Substitutions in a nanobody designed against a Brevibacillus glycolipid-binding domain-containing protein

The starting design is a 123-residue nanobody that rests all three of its binding loops (CDRs) on a glycolipid-binding domain-containing protein from Brevibacillus. All structures and binding changes described here are computed predictions, not experimental observations.

Target sequence: MLPTNVIWKPTAGVGYEHLRIREGSNRIHVNSMVIGRLDDATLTRIQYEMVLDSNWVTREVSMGIMGEEGALHLSSDGKGNWTNETGEPISELFGCIDIDISCTPFTNTLPIRRLSYTQLEPQYIQVAYFSAHELTYRQVQQQYTLLESKGDSSVYRYLAGTFMENITVDSNGLVLIYPELFLREQL

Starting design: QVQLVESGGGLVQAGGSLRLSCAASESTLRINAMGWFRQAPGPEREFVATITLSSGSTYYRNSVKGRFTISRDNAKNTVYLQMNNMKPEDTAVYYCAANVLEGNQRLVGDLYWGQGTQVTVSS

Structure prediction before any mutation:
Amino acid sequence: MLPTNVIWKPTAGVGYEHLRIREGSNRIHVNSMVIGRLDDATLTRIQYEMVLDSNWVTREVSMGIMGEEGALHLSSDGKGNWTNETGEPISELFGCIDIDISCTPFTNTLPIRRLSYTQLEPQYIQVAYFSAHELTYRQVQQQYTLLESKGDSSVYRYLAGTFMENITVDSNGLVLIYPELFLREQL
Amino acid sequence: QVQLVESGGGLVQAGGSLRLSCAASESTLRINAMGWFRQAPGPEREFVATITLSSGSTYYRNSVKGRFTISRDNAKNTVYLQMNNMKPEDTAVYYCAANVLEGNQRLVGDLYWGQGTQVTVSS
Repeated sequence: MLPTNVIWKPTAGVGYEHLRIREGSNRIHVNSMVIGRLDDATLTRIQYEMVLDSNWVTREVSMGIMGEEGALHLSSDGKGNWTNETGEPISELFGCIDIDISCTPFTNTLPIRRLSYTQLEPQYIQVAYFSAHELTYRQVQQQYTLLESKGDSSVYRYLAGTFMENITVDSNGLVLIYPELFLREQL
Repeated sequence: QVQLVESGGGLVQAGGSLRLSCAASESTLRINAMGWFRQAPGPEREFVATITLSSGSTYYRNSVKGRFTISRDNAKNTVYLQMNNMKPEDTAVYYCAANVLEGNQRLVGDLYWGQGTQVTVSS
């Protein structure tokens, strides 16, 4: 059962995320509010929204800082072609299927649910990486490896550049434990 | 801007040991992971080892497991690569690399690179 509400908090410092998931017949709608410090001591409120298809492929993403002008609105055909809000191609994101948003562990779920994993065999992906603080994006290469499954949870190794962590997810692929960064709250 | 300074490279005989270090300059952005890549003539830079500074989690290229050990000194923003039982195929320019954390949320930003240090293993 996919939860309607998910809460994450940072393991240290001030912050909170409230994610809402609404599952339709052929679309998954995600709306989230993130409170935290993004680049120093400044507290910030970020809202993001996503539309996924039934295969957990990203079709739309929008984000902005509450109370400030400026926002990102991007669309994808699910085949690596990205367009901005005026329909212009974004060639620098060509080939990216999943996104990764800097302020949340939710987007780690996307490749976990979309791809098929054989234990200990890495999956290599290119993601559209979004800096929520700067409202910018670029292509980033990442690896996900299923390390183990234990009933209602699984552990995946996430590697990007020099950053590596073993992420614990629930049976839906939603993050339970992101070591030293995020913990899922029980509701 | 993060600056990375490698040291400890040089010439070593096969079977010997060498220890690299990489010190990162302080910046307004916090470094969340550091590691080592290497480049021999021809191929692109290849991954060697990494350590996530907050958790201490490590990951190694298979060919160096058991011979190389990465470690950290978070107080100095410094990582070390202890290279034991070295082989001629370990000969390369070794590059330190770092990922930067934005705020108190997890971010995997750009890699920052050092200028490299030569390691040569003689037979």

Residues are numbered sequentially along each chain, not by an antibody scheme. CDR1, CDR2 and both ends of CDR3 gather around the target stretch from Gly161 to Glu165. The middle of CDR3 reaches the backbone of target Arg37 and Leu38, while binder Arg106 and Asp110 form salt bridges with target Asp100 and Arg138, respectively.

The first mutant changes glycine 35 to tyrosine and leucine 111 to threonine. Binder Gly35 only grazes target Thr162, while Leu111 lies against target Gly161 and Thr162. The pair is predicted to leave the nanobody a much weaker binder. No reliable pose emerges, so contacts cannot show which substitution is responsible.

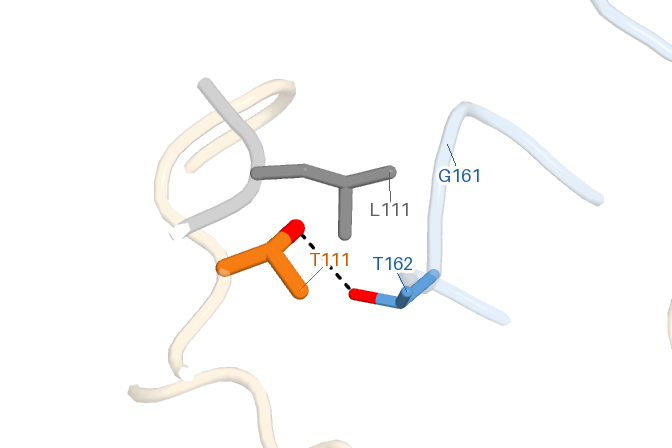
Leucine 111 to threonine near target Gly161 and Thr162, with the old side chain gray, the new one orange and target residues blue. Only one of the repeated predictions is pictured each time, with dashes for its possible hydrogen bonds; only those that persist from model to model count as bonds in the text.

The next mutant pairs glycine 35 to tyrosine with aspartate 110 to threonine, replacing the salt-bridge partner of target Arg138. With this pair, predicted binding goes down sharply. The binder again cannot be placed with confidence. Suspicion falls on the shared tyrosine, although removing the charge may also matter.

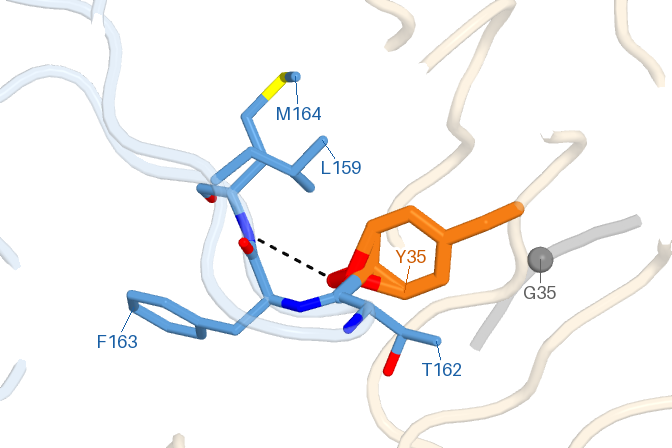
Glycine 35 to tyrosine, with target Leu159, Thr162, Phe163 and Met164.

Methionine 34 to leucine alters a CDR1 residue in marginal contact with target Thr162. In this mutant, modelled binding is roughly preserved. Leucine is equally peripheral, which probably explains the tolerance, though binder Ser55 gains contact with target Glu180. The starting design remains the running best.

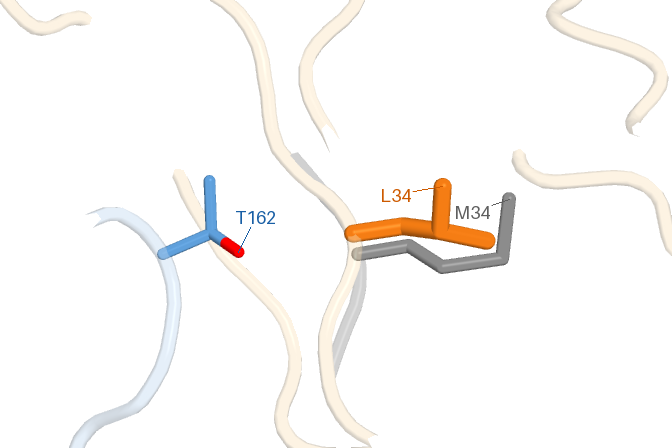
Methionine 34 to leucine beside target Thr162.

Alanine 33 to serine is combined with serine 57 to isoleucine. Binder Ala33 touches target Thr162 and Phe163, with a backbone hydrogen bond to the former, and Ser57 hydrogen-bonds to target Glu165. This variant is expected to bind more strongly than the running best, and both substitutions are carried forward. Ser33 hydrogen-bonds to the side chain of target Thr162 and the backbones of Thr162 and Phe163, while Ile57 rests on target Met164. CDR2 gives up contacts with target Glu165, but its Ser54 gains a bond to target Glu180. The added hydroxyl, the nonpolar packing or both could account for the gain.

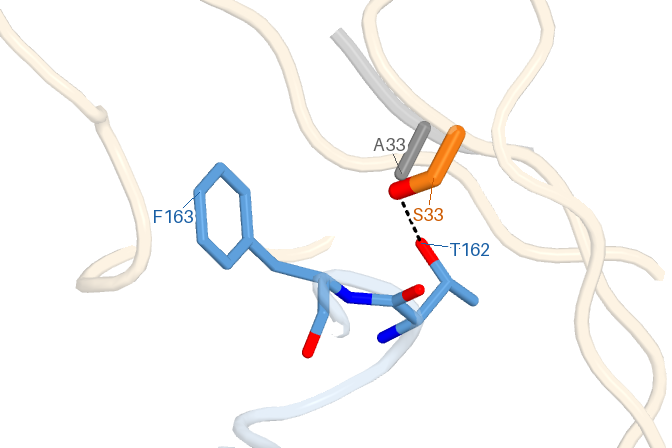
Alanine 33 to serine, with target Thr162 and Phe163.

Asparagine 99 to aspartate and glutamine 105 to glutamate turn two CDR3 amides into acids. In the running best, Asn99 hydrogen-bonds to target Thr162 and Phe163, and Gln105 to target Leu38, Ser102, Ala132 and His133. The pair is likely a wash for predicted binding and is not kept. Asp99 reproduces the asparagine's contacts, and Glu105 still bonds to target Ser102, Ala132 and His133. Shape and hydrogen bonding may matter more here than charge.

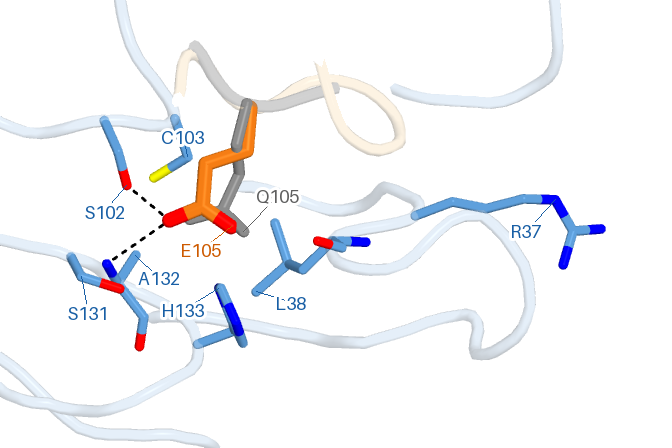
Glutamine 105 to glutamate among target Leu38, Ser102, Ala132 and His133.

Glycine 35 to arginine puts a long, charged side chain where the binder just brushes target Thr162. Judged against the running best, it confers greatly diminished binding in the model. There is no dependable pose to inspect, but the result, like those with tyrosine, suggests a shortage of room.

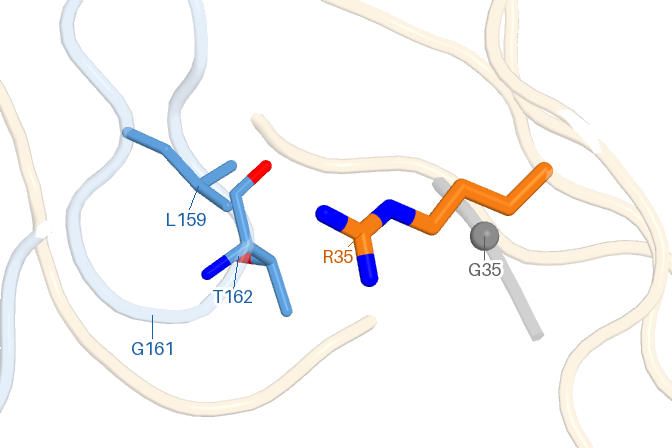
Glycine 35 to arginine near target Leu159, Gly161 and Thr162.

Another mutant changes threonine 50 to serine and leucine 107 to aspartate. Binder Thr50 hydrogen-bonds to the backbone of target Thr162 and sits against Thr162 and Met164, whereas Leu107 scarcely reaches target Tyr129. The substitutions are predicted to leave a far weaker binder. Ser50 still touches target Thr162 but loses the hydrogen bond and the Met164 contact, and Asp107 stays peripheral. Threonine's methyl group may both pack and orient its hydroxyl, though the new charge at 107 could also be costly.

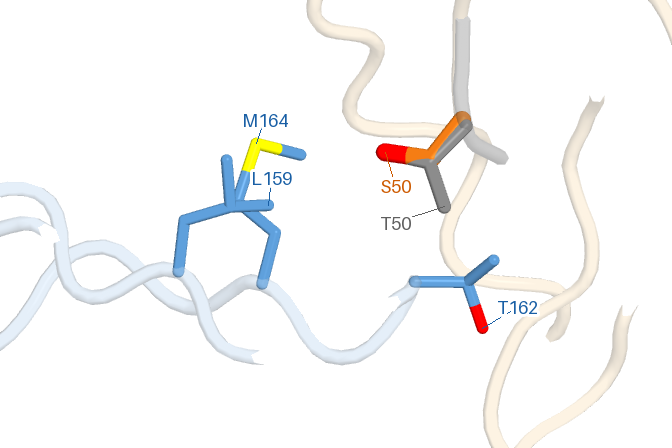
Threonine 50 to serine, with target Leu159, Thr162 and Met164.

Asparagine 32 to histidine replaces a CDR1 residue that leans on target Phe163. Predicted binding goes up, and the substitution joins the running best. His32 keeps that contact and adds packing and a hydrogen bond with target Glu165, although binder Arg106 loses touch with target Leu181. A compact polar ring seems to suit a site with both aromatic and acidic neighbors.

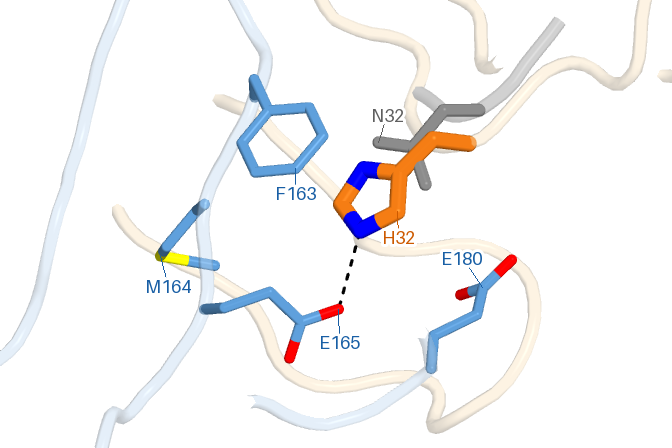
Asparagine 32 to histidine, with target Phe163, Met164, Glu165 and Glu180.

Glycine 35 to serine adds a small polar side chain at the position skirting target Thr162. In this mutant, computed binding is severely diminished. Ser35 itself hardly touches the target, but binder Ser33 loses its hydrogen bonds to target Thr162, even as His32 gains bonds to target Met164 and Glu180. Even a small side chain apparently disturbs the seating of CDR1, consistent with the larger ones failing.

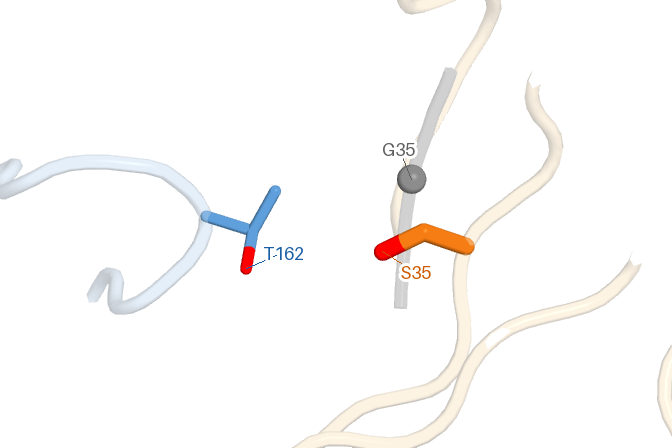
Glycine 35 to serine beside target Thr162.

Asparagine 104 to glycine comes with leucine 107 to phenylalanine. Binder Asn104 contacts target Pro10 and hydrogen-bonds to the backbone of target Arg37, while Leu107 lightly touches target Tyr129. The variant is expected to show weaker binding than the running best. Phe107 gains a backbone hydrogen bond to target Tyr129 and nestles against Tyr129, Ala160 and Phe163, but Gly104 holds no lasting contact. Losing the asparagine's anchorage, perhaps with added loop flexibility, may outweigh the aromatic packing.

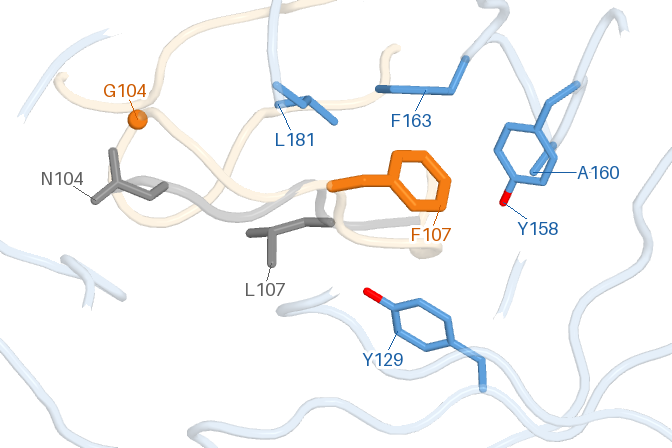
Asparagine 104 to glycine and leucine 107 to phenylalanine, with the old binder overlaid on the new pose near target Tyr129, Ala160 and Phe163.

Serine 33 to methionine and glutamine 105 to leucine make two polar positions nonpolar. Binder Ser33 bonds to target Thr162 and Phe163, and Gln105 to target Leu38 and Ser102. This is likely a major setback for predicted binding. Met33 touches only target Phe163, Leu105 shifts to target Gly36, Arg37 and Leu38, and binder Thr50 loses its hold on target Thr162 and Met164. Methionine may be too bulky for the site, but the two effects cannot be separated.

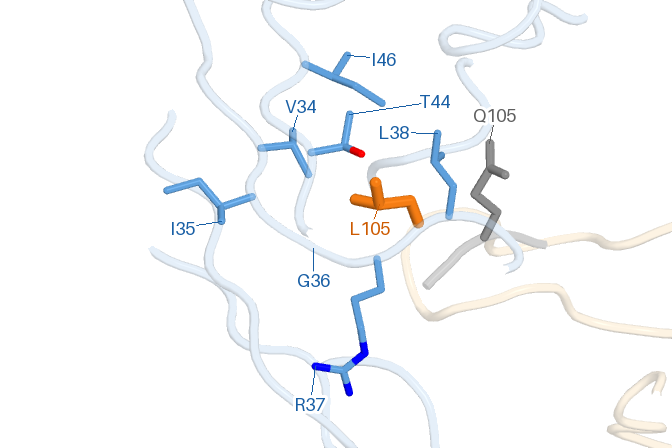
Glutamine 105 to leucine near target Gly36, Arg37 and Leu38.

Histidine 32 to arginine is paired with leucine 101 to tyrosine. Binder His32 engages target Phe163 and Glu165, and Leu101 lies against target Phe163 and Leu181. Judged against the running best, the pair confers much poorer predicted binding. Arg32 forms salt bridges with target Glu165 and Glu180, yet Tyr101 finds no stable contact, and binder Thr52 and Gly103 lose hydrogen bonds to target Met164 and Asp40. Either larger side chain may unsettle the loops more than the salt bridges can repay.

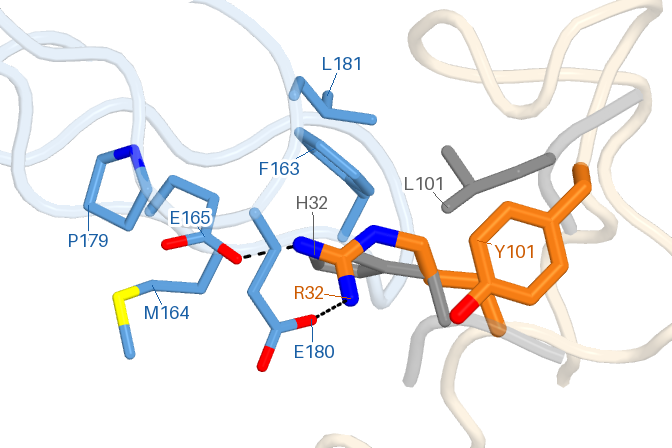
Histidine 32 to arginine and leucine 101 to tyrosine, with target Phe163, Glu165, Glu180 and Leu181.

Leucine 101 to isoleucine and glutamate 102 to leucine alter neighbors in CDR3. Binder Leu101 contacts target Phe163 and Leu181, and Glu102 sits against target Asp39. The pair is predicted to leave the nanobody a stronger binder and is carried forward. Ile101 retains only target Leu181, while Leu102 spreads across target Leu38, Asp39 and His133, and binder Gln105 gains bonds to target Ala132 and His133. Replacing an acid beside another acid with a nonpolar group plausibly helps, although neither substitution is tested alone.

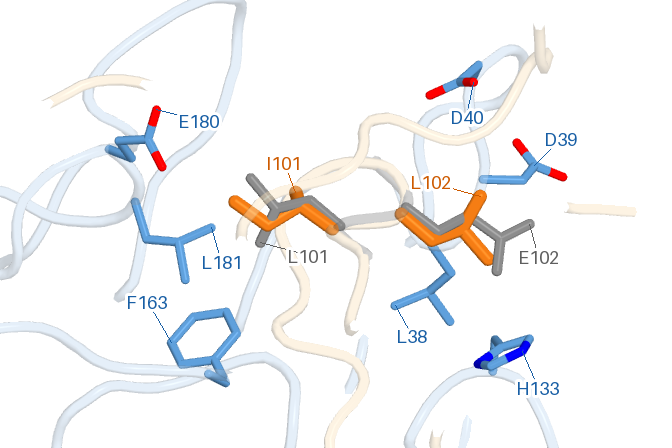
Glutamate 102 to leucine and leucine 101 to isoleucine, with target Leu38, Asp39, His133, Phe163 and Leu181.

Threonine 50 to aspartate is tried with leucine 107 to methionine. Binder Thr50 holds target Thr162 and Met164, and Leu107 now rests on target His133. Modelled binding goes down steeply. Met107 keeps the leucine's contact, but Asp50 barely reaches target Thr162, and binder Ser33 loses its bonds to that residue. Aspartate is the likelier cause, since its carboxylate cannot donate a hydrogen bond or pack as threonine does.

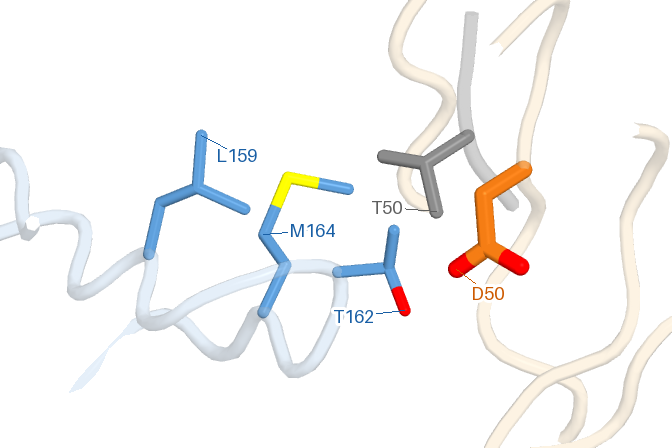
Threonine 50 to aspartate, with target Leu159, Thr162 and Met164.

Alanine 98 to lysine accompanies asparagine 104 to leucine. Binder Ala98 grazes target Thr162, while Asn104 engages target Pro10 and Arg37. In this mutant, predicted binding is greatly diminished. No trustworthy pose is available, so crowding by lysine and loss of the asparagine's hydrogen bonding remain conjectures.

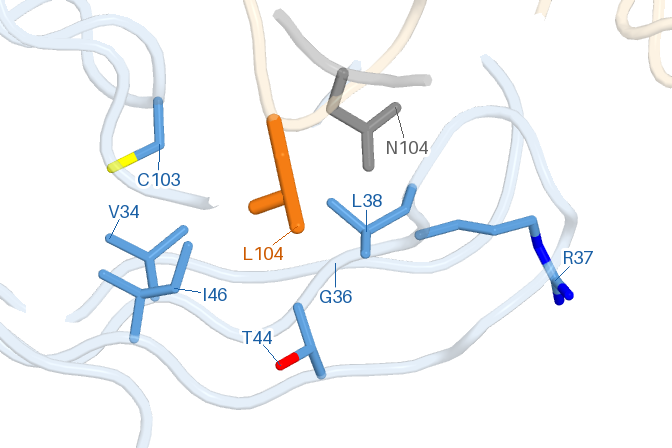
Asparagine 104 to leucine near target Gly36, Arg37 and Leu38.

The best design overall carries asparagine 32 to histidine, alanine 33 to serine, serine 57 to isoleucine, leucine 101 to isoleucine and glutamate 102 to leucine. It is predicted to bind far better than the starting design, with a confidently modelled interface.

Final design: QVQLVESGGGLVQAGGSLRLSCAASESTLRIHSMGWFRQAPGPEREFVATITLSSGITYYRNSVKGRFTISRDNAKNTVYLQMNNMKPEDTAVYYCAANVILGNQRLVGDLYWGQGTQVTVSS

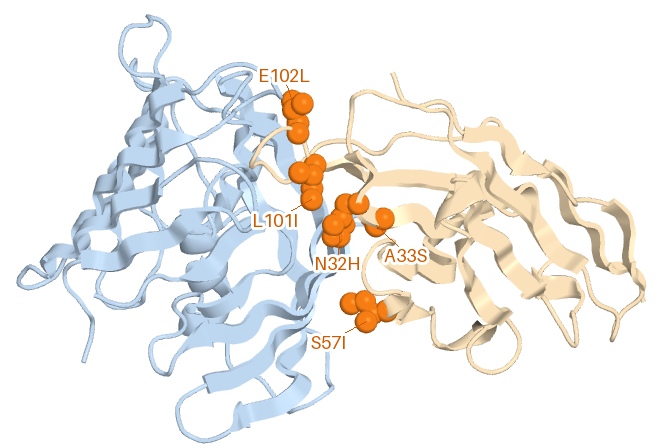
The whole final complex, with the target pale blue, the binder pale orange and side chains that differ from the start as orange spheres.

The predictions favor a binder that surrounds target Thr162 and the adjoining backbone with small hydrogen-bonding side chains: serine at 33, threonine at 50, and asparagine or aspartate at 99. Around this center they favor histidine at 32, facing target Phe163 and Glu165, and aliphatic residues at 57, 101 and 102. Among the gains, only histidine's is isolated. In CDR3, the preferred design keeps Asn104 on the backbone of target Arg37 and a polar residue at 105. Binder Tyr59, Arg106 and Val108 make extensive contacts but are never varied, and Asp110 and Leu111 retain their original partners.

The predictions argue most clearly against replacing binder Gly35, despite its minimal contact. With less certainty, because the substitutions come in pairs, they also disfavor bulk at 33 or 98, tyrosine at 101, and replacement of Thr50 or Asn104. New salt bridges or aromatic packing do not appear to pay when established hydrogen bonds to the target are lost.